The difficulty with this site is that it asks for two kinds of chemistry at once. A strip of small and greasy side chains lies along the target's strands, and around it stand lysines and arginines, long, mobile and positively charged. A binder has to cover the greasy part while giving those charges something to pair with. The target was an acyl-CoA thioester hydrolase from Sphingomonadales, and the binder was a small helical protein of 83 residues.

Target sequence: MARPAPWRLDADRFAHRTLFQTRYQDLDPNGHINNVAYAALFESARVRFNAAIALDRWRDLRFLVAKVELNYLAEGHFPADVEIATAVGPIGGRSWHLLSTMFQDGVALATCDTVLVASKAADGLPPAMRAALAAAQSPAGDQSRASVSGSGLPS

Starting binder sequence: SNSKKTAEELYNEIKQPLSNELKKASSEEEKEEMFLEYSSEILDVHFDDYYPDYPKEDRKKVKEIVREKGLEEGIKYWVENAQ

Backbone model:
Amino acid sequence: MARPAPWRLDADRFAHRTLFQTRYQDLDPNGHINNVAYAALFESARVRFNAAIALDRWRDLRFLVAKVELNYLAEGHFPADVEIATAVGPIGGRSWHLLSTMFQDGVALATCDTVLVASKAADGLPPAMRAALAAAQSPAGDQSRASVSGSGLPS
Amino acid sequence: SNSKKTAEELYNEIKQPLSNELKKASSEEEKEEMFLEYSSEILDVHFDDYYPDYPKEDRKKVKEIVREKGLEEGIKYWVENAQ
Repeated sequence: MARPAPWRLDADRFAHRTLFQTRYQDLDPNGHINNVAYAALFESARVRFNAAIALDRWRDLRFLVAKVELNYLAEGHFPADVEIATAVGPIGGRSWHLLSTMFQDGVALATCDTVLVASKAADGLPPAMRAALAAAQSPAGDQSRASVSGSGLPS
Repeated sequence: SNSKKTAEELYNEIKQPLSNELKKASSEEEKEEMFLEYSSEILDVHFDDYYPDYPKEDRKKVKEIVREKGLEEGIKYWVENAQ
């Protein structure tokens, strides 16, 4: 599994951050935040991020979550809060990446890379939508991972 | 080590987001329509992630097999024929 690009581990590299309280019920038997809770928190952060950049204006294009990749980096604890930072990554013709990192007390707990598709955008993303996504893109955000030559598909 | 995926691994990776979307269907007819549309879109994302240079004609063949024989058979074809 490739390591996240270094900027992903620095909360100050993200303009959009959402604070979440942790829940006791989300702890595994060892007292750490369970993986299902990580996924649910990342999903909530994506929804709040979409609202923050007014992406819901284009909901009629039917946003399809086509891929979600979680990378677990460290154990999370209760009752400290977590903060999820999100930036837009690569933007395709009808698709875009949301790149999120969950932090607790300055420690990166996990990254979540999500690919979304506007499935009804037959002629590509509307210009205003593309502009909103681009404005939320980190300067380094078109790379979700450290550059690794030769990684990829089954061949 | 983890840059190359087996057909089973890739199938499970694609099946999960597809299954999550299909749960939103209100009928079996809608579910089938969503399967055909969304499997094509999800496959394109995974082609772009894992094999961005995979030719359009080969992608089309994978999608035809998915339509005719199901997701698992289409992905097996992809893995075997992208060698």

On the target, the strands supplied Leu64, Val65, Ala66, Lys67, Glu69, Val115 and Val117, and the loops supplied Arg62, Arg94, Ser119, Lys120 and Arg145. On the binder, helix 1 and helix 2 faced this surface. Structures and outcomes alike were computed; nobody measured an affinity, and whether any of these proteins really binds is unknown.

The first variant carried three mutations: p.Leu10Phe in helix 1, with p.Val45Ala and p.Tyr50Leu in helix 2. Its predicted affinity was much lower than the starting design's. Val45 had rested against the target's Ala66 and Val115, and Tyr50 had hydrogen-bonded to the target's Lys67, while Leu10 had no lasting contact. The model no longer placed the binder reliably, so the new contacts can't be read. Alanine offers less greasy surface than valine, and leucine can't hydrogen-bond through its side chain, so either loss may have contributed.

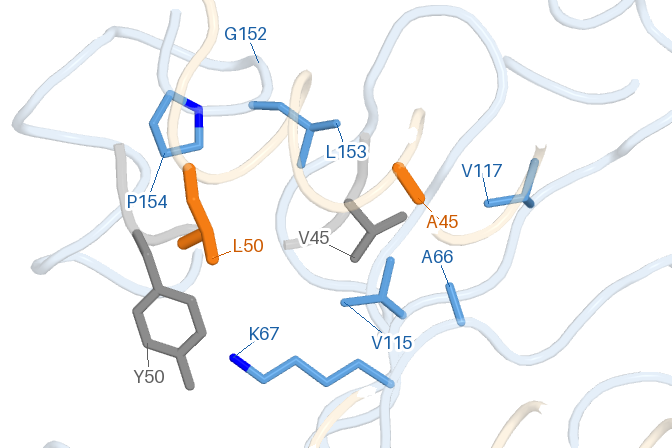
Close-up of p.Val45Ala and p.Tyr50Leu, with old side chains gray, new ones orange and target residues blue, including Ala66, Lys67 and Val115. Here and below, any dashes link polar atoms that lie close in one sampled model; the text goes by what most predictions agree on, which may be fewer bonds.

Next came p.Lys4Asn in the loop before helix 1, p.Tyr38His in helix 2 and p.Val79Gln in helix 4. This variant strongly underperformed the starting design in silico. Lys4 and Val79 had no steady contact with the target, but Tyr38 had hydrogen-bonded to Arg62 and lain against Leu64. Histidine has a smaller, more polar ring, which probably covers Leu64 less well. The binding arrangement became uncertain, and the three changes were never separated.

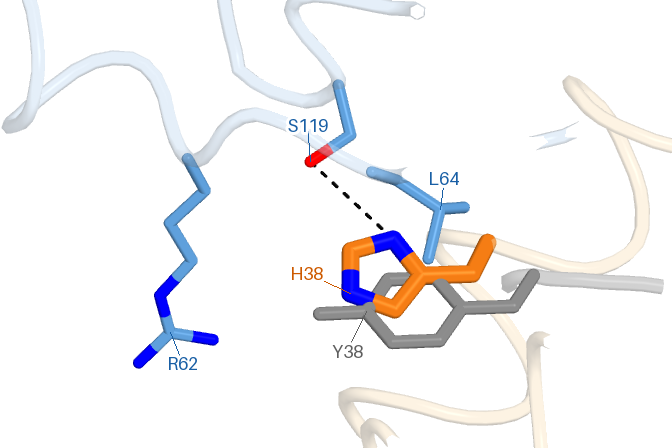
Close-up of p.Tyr38His, with the target's Arg62, Leu64 and Ser119.

Another variant combined p.Val45Ala and p.Asp49Gln in helix 2 with p.Tyr51Thr in the loop that follows. The predicted effect was strongly negative, and the starting design remained the working design. Asp49 had formed a salt bridge with the target's Lys67, and Val45 had again covered Ala66 and Val115; Tyr51 had touched nothing steadily. Glutamine is neutral, so it can't replace a charge pair with lysine, a likely part of the loss. With no dependable placement, the shares of the three remain unknown.

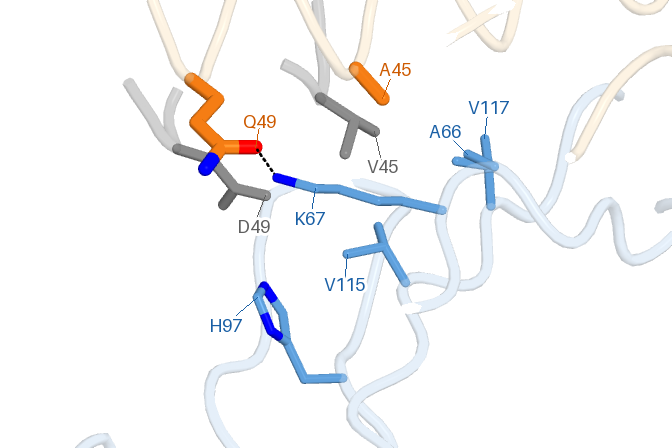
Close-up of p.Asp49Gln and p.Val45Ala, with target residues including Ala66, Lys67 and Val115.

Then p.Tyr38Phe and p.Phe47Trp in helix 2 were tried together with p.Ala82Val, near the binder's end. This was expected to be a far weaker binder than the working design. Phenylalanine keeps the aromatic ring of Tyr38 but lacks the hydroxyl, so the hydrogen bond to Arg62 could not be kept, which may have mattered. Phe47 and Ala82 had no steady target contact beforehand, and the model gave no reliable interface afterwards.

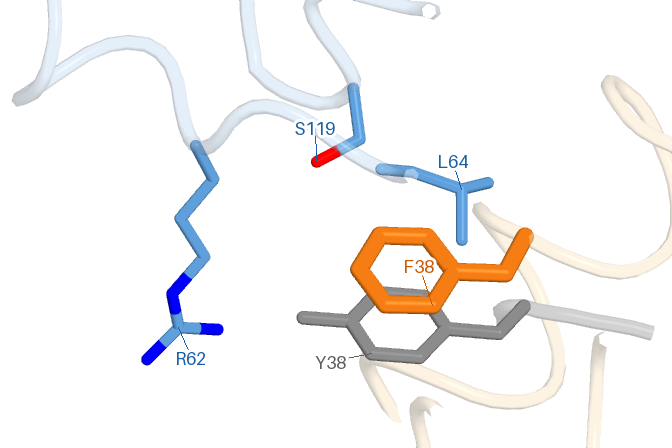
Close-up of p.Tyr38Phe, with the target's Arg62, Leu64 and Ser119.

The following variant held one mutation, p.Glu41Asp, in the middle of helix 2. It outperformed the starting design in silico by a large margin and became the working design. Glu41 had lain against Leu64 and paired with Arg94; Asp41 kept the salt bridge to Arg94 and also rested on Arg94 and Ser119. The whole binder shifted. Pro17 now touched Val65 and Tyr38 touched Arg62, although the links from Glu37 to Lys120, and from Asp49 and Tyr50 to Lys67, were gone, and Lys5 came near Lys67, like charge facing like. A plausible reading is that the shorter acid kept the charge in a space that suited it better.

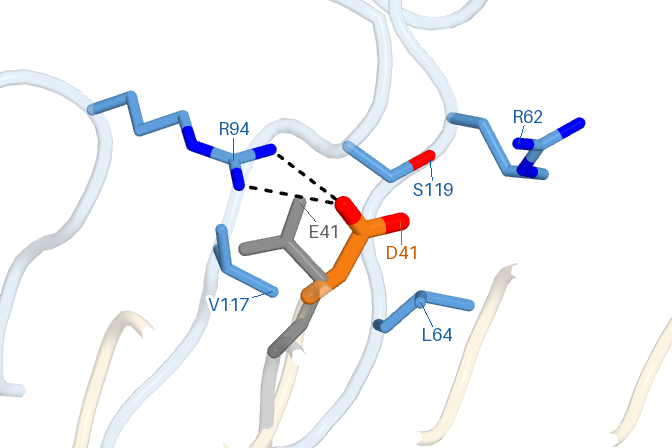
Close-up of p.Glu41Asp, with target residues including Leu64, Arg94 and Ser119.

On that background came p.Glu21Ala in helix 1, p.Asp49His in helix 2 and p.Glu64Lys in helix 3. Predicted affinity was higher, a plain gain, and all three mutations were carried forward. Ala21 made only a faint contact with Leu64, where Glu21 had lain against it. Asp49 had been hydrogen-bonded to Ser95 and His97; His49 rested on Lys67 instead. Residue 64 had no steady contact either way. The binder shifted again, Glu37 exchanged Arg62 for a salt bridge with Lys120, and Lys5 moved away from Lys67. Relief of that repulsion may have helped, but nothing shows which mutation was responsible.

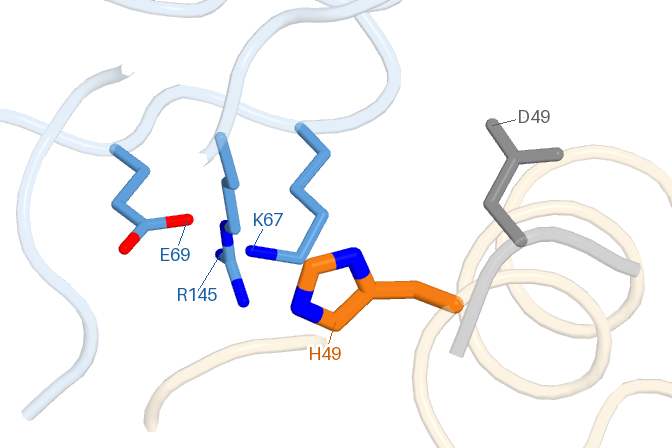
Close-up of p.Asp49His, the old binder laid onto the new pose, with the target's Lys67, Glu69 and Arg145.

A single mutation followed, p.Glu37Tyr in helix 2. The variant was expected to be a weaker binder than the working design, which stayed as it was. Glu37 had lain along Lys120 and formed a salt bridge with it. Tyr37 hydrogen-bonded to the backbone of Ser119 and Lys120 and rested on Ser119, so contact was not lacking. What it lacked was a negative charge to answer the lysine, and that is the likeliest cost.

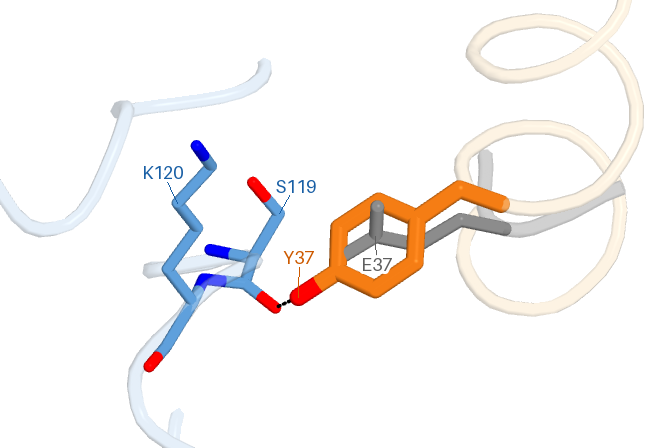
Close-up of p.Glu37Tyr, with the target's Ser119 and Lys120.

In helix 1, p.Pro17Ser was then tested alone. Its predicted affinity was far lower. Pro17 had sat against Ala66 on the target's strand, and with serine the model lost any trustworthy arrangement. Serine is small and polar, without proline's rigid, greasy ring, so it probably made a poorer partner for that alanine.

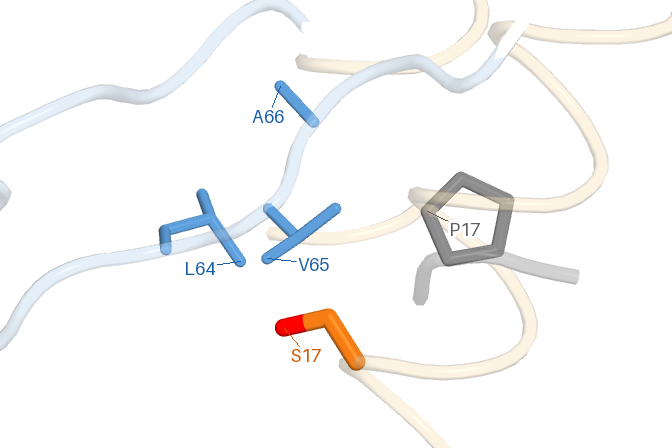
Close-up of p.Pro17Ser, the variant laid onto the earlier pose, with the target's Leu64, Val65 and Ala66.

The next trio was p.Glu13Tyr in helix 1, with p.Ile42Trp and p.His49Gln in helix 2. Compared with the working design, it did far worse by prediction. Glu13 had made a salt bridge with Lys67, Ile42 had covered Leu64 and Ala66, and His49 had rested on Lys67. Tyrosine carries no negative charge at position 13, and tryptophan is much bulkier than isoleucine, so both are suspects. The interface could not be modelled with confidence, and no mutation can be singled out.

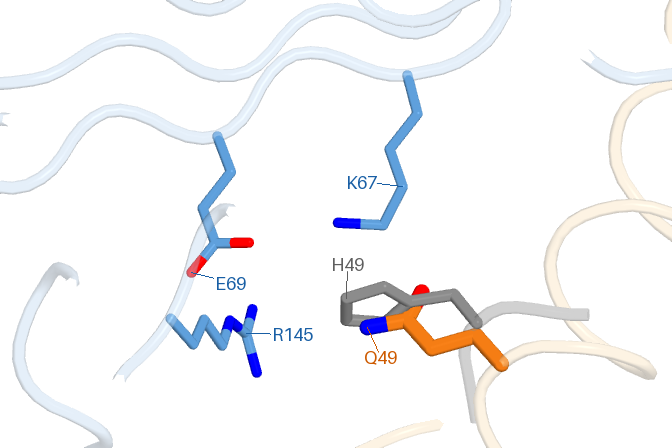
Close-up of p.His49Gln, the variant laid onto the earlier pose, with the target's Lys67, Glu69 and Arg145.

Three positions in helix 2 changed together in p.Tyr38Phe, p.Asp41Tyr and p.Val45Tyr. The predicted effect was strongly negative. In the working design, Tyr38 hydrogen-bonded to Arg62 and rested on Leu64 and Ser119, Asp41 paired with Arg94 and touched Val117, and Val45 covered Ala66, Lys67 and Val115. Replacing Asp41 removed the charge that answered Arg94, which probably hurt, but larger rings went in at the same time and no reliable placement emerged.

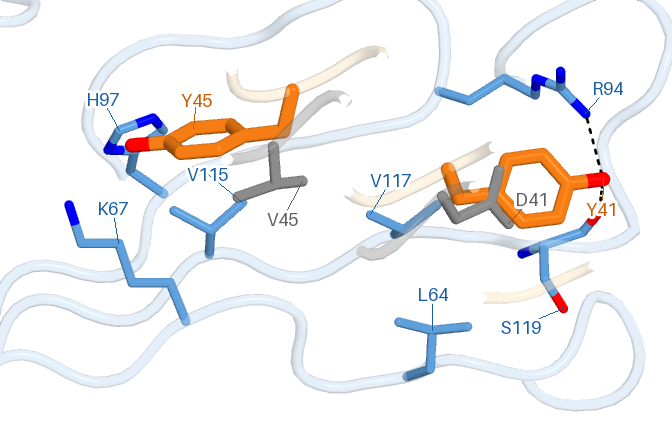
Close-up of p.Asp41Tyr and p.Val45Tyr, with target residues including Lys67, Arg94, Val115 and Val117.

Another variant joined p.Ala21Arg in helix 1 to p.Tyr38His and p.Asp41Thr in helix 2. It greatly underperformed the working design in silico. Ala21 had only grazed Leu64, whereas Tyr38 and Asp41 had engaged Arg62 and Arg94. Threonine is neutral and arginine adds positive charge to a site already rich in it, so the electrostatics probably worsened. The model settled on no dependable interface, leaving the separate effects unresolved.

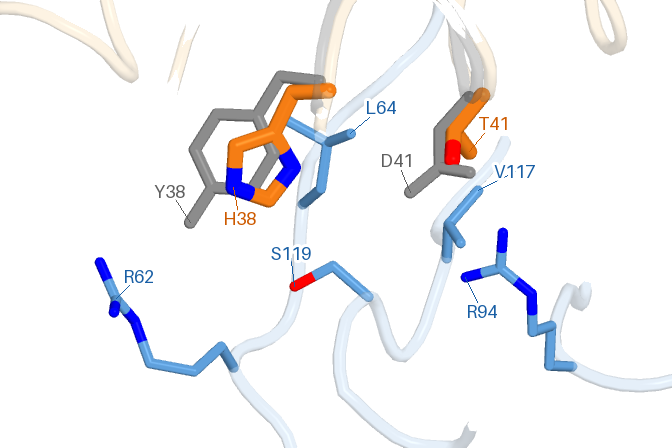
Close-up of p.Tyr38His and p.Asp41Thr, the variant laid onto the earlier pose, with target residues including Arg62, Leu64 and Arg94.

Then p.Pro17Ala and p.Ala21Glu in helix 1 were paired with p.His49Glu in helix 2. Predicted affinity was again much lower, yet this time the contacts could be read. Ala17 still touched Ala66, Glu21 lay against Leu64, and Glu49 left Lys67 to hydrogen-bond with His97. The binder shifted, and Glu37 gave up Lys120 for a salt bridge with Arg62. The lost pairing at Lys120 may have contributed, but these contacts don't fully explain so large a drop.

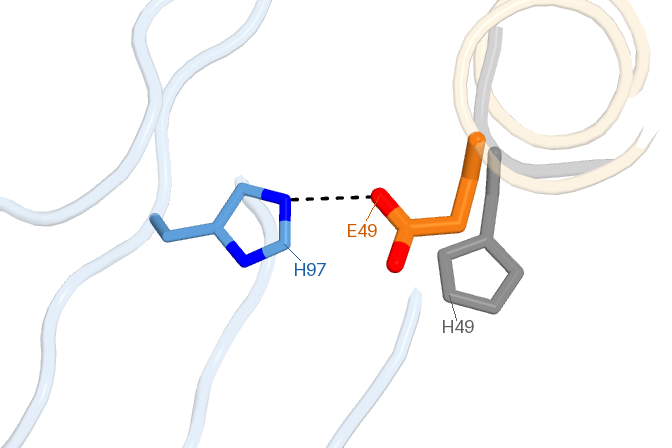
Close-up of p.His49Glu, the old binder laid onto the new pose, with the target's His97.

After that came p.Glu13Leu in helix 1, with p.Glu33Lys and p.Tyr38Trp in helix 2. The variant was expected to be a much weaker binder than the working design. Leu13 lost the salt bridge to Lys67, and residue 33 had no steady contact before or after. Trp38 stayed on Leu64 and Ser119 and hydrogen-bonded to Ser119, but no longer to Arg62. Glu37 also let go of Lys120. Two acid–lysine pairs had vanished, a reasonable though unproven cause.

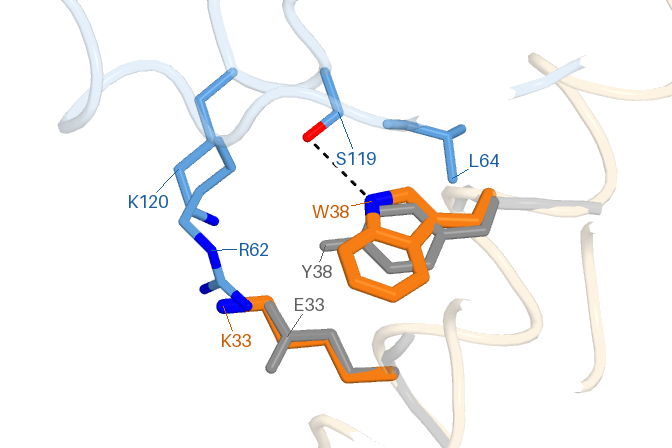
Close-up of p.Tyr38Trp and p.Glu33Lys, with the target's Arg62, Leu64, Ser119 and Lys120.

Position 17 was revisited with p.Pro17Phe alone. In silico it fell far short of the working design. Phe17 touched Ala66, Lys67 and Val68, more of the target than Pro17 had reached, and the binder shifted. The contacts at this residue therefore don't explain the result; perhaps the larger ring forced a less favorable placement.

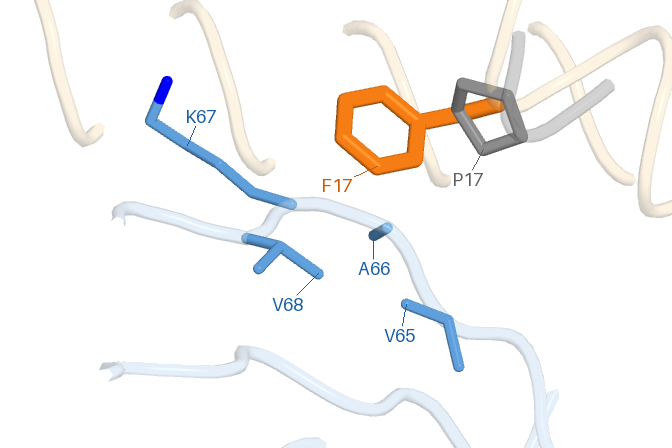
Close-up of p.Pro17Phe, with the target's Val65, Ala66, Lys67 and Val68.

A further variant put p.Pro17Leu in helix 1 alongside p.Tyr38Gln and p.His46Tyr in helix 2. The predicted effect was strongly negative. Pro17 had rested on Ala66, Tyr38 on Leu64 and Ser119 with its hydrogen bond to Arg62, and His46 on Lys67. Glutamine has no aromatic ring to spread over Leu64, a probable weakness. Once more the complex had no clear modelled arrangement, and the blame can't be divided.

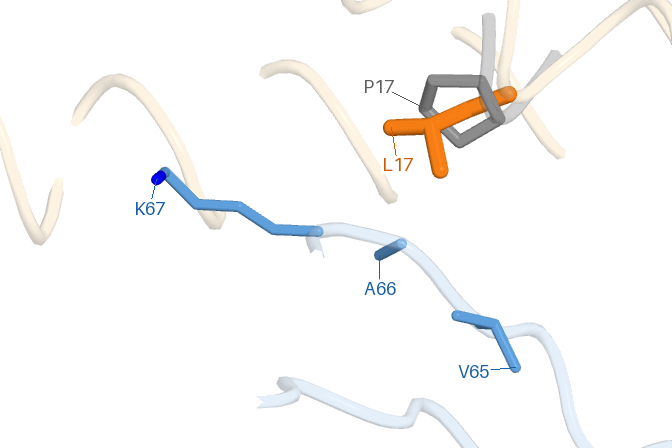
Close-up of p.Pro17Leu, the variant laid onto the earlier pose, with the target's Val65, Ala66 and Lys67.

Last was p.Ile42Thr, alone in helix 2. Its predicted affinity was far below that of the working design. Ile42 had covered Leu64 and Ala66, and with threonine the interface could no longer be placed reliably. Threonine is smaller and more polar, so it probably shields that greasy pair poorly.

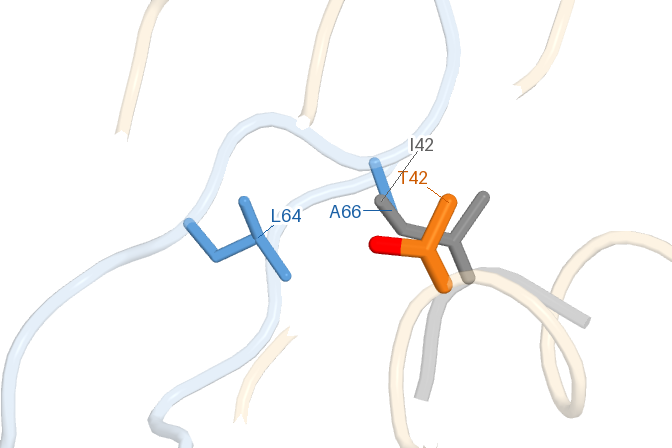
Close-up of p.Ile42Thr, with the target's Leu64 and Ala66.

The best design overall was therefore the one carrying p.Glu21Ala, p.Glu41Asp, p.Asp49His and p.Glu64Lys, with a predicted affinity far higher than the starting design's and a confidently modelled interface.

Final binder sequence: SNSKKTAEELYNEIKQPLSNALKKASSEEEKEEMFLEYSSDILDVHFDHYYPDYPKEDRKKVKKIVREKGLEEGIKYWVENAQ

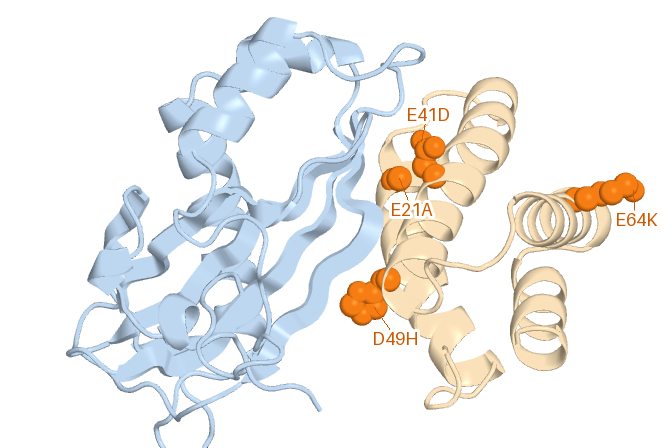
The whole final complex, target pale blue and binder pale orange, with the side chains that differ from the start as orange spheres.

What did this target want from a binder, as far as the predictions go? They favored a greasy core from helix 2, with Ile42 over Leu64 and Ala66, and Val45 over Ala66, Lys67 and Val115. Threonine at 42 failed alone; tryptophan there, and alanine or tyrosine at 45, failed only in company, so those cases are less certain. Pro17 belonged beside Ala66: serine and phenylalanine each did far worse alone, and alanine and leucine did so within combinations, so even a replacement that keeps the contact deserves caution.

Around that core, the predictions favored acids facing the target's positive charges: Glu13 toward Lys67, Glu37 toward Lys120 and Asp41 toward Arg94. Aspartate beat glutamate at 41 in a direct comparison, and tyrosine at 37 cost affinity by prediction even with new hydrogen bonds. Neutral residues at 13 and 41 appeared only in mixed variants that did worse. Tyr38 combined a ring over Leu64 with a hydrogen bond to Arg62, and none of its four replacements, histidine, phenylalanine, tryptophan or glutamine, appeared in a better variant, though none was tested alone. Near Lys67, His46, His49 and Tyr50 completed the final interface, but the evidence for each is tangled with other changes. The safest course by these predictions is to keep the greasy core and the matched charges, and to avoid polar substitutions in the core, neutral ones at the acids, and extra bulk at position 17.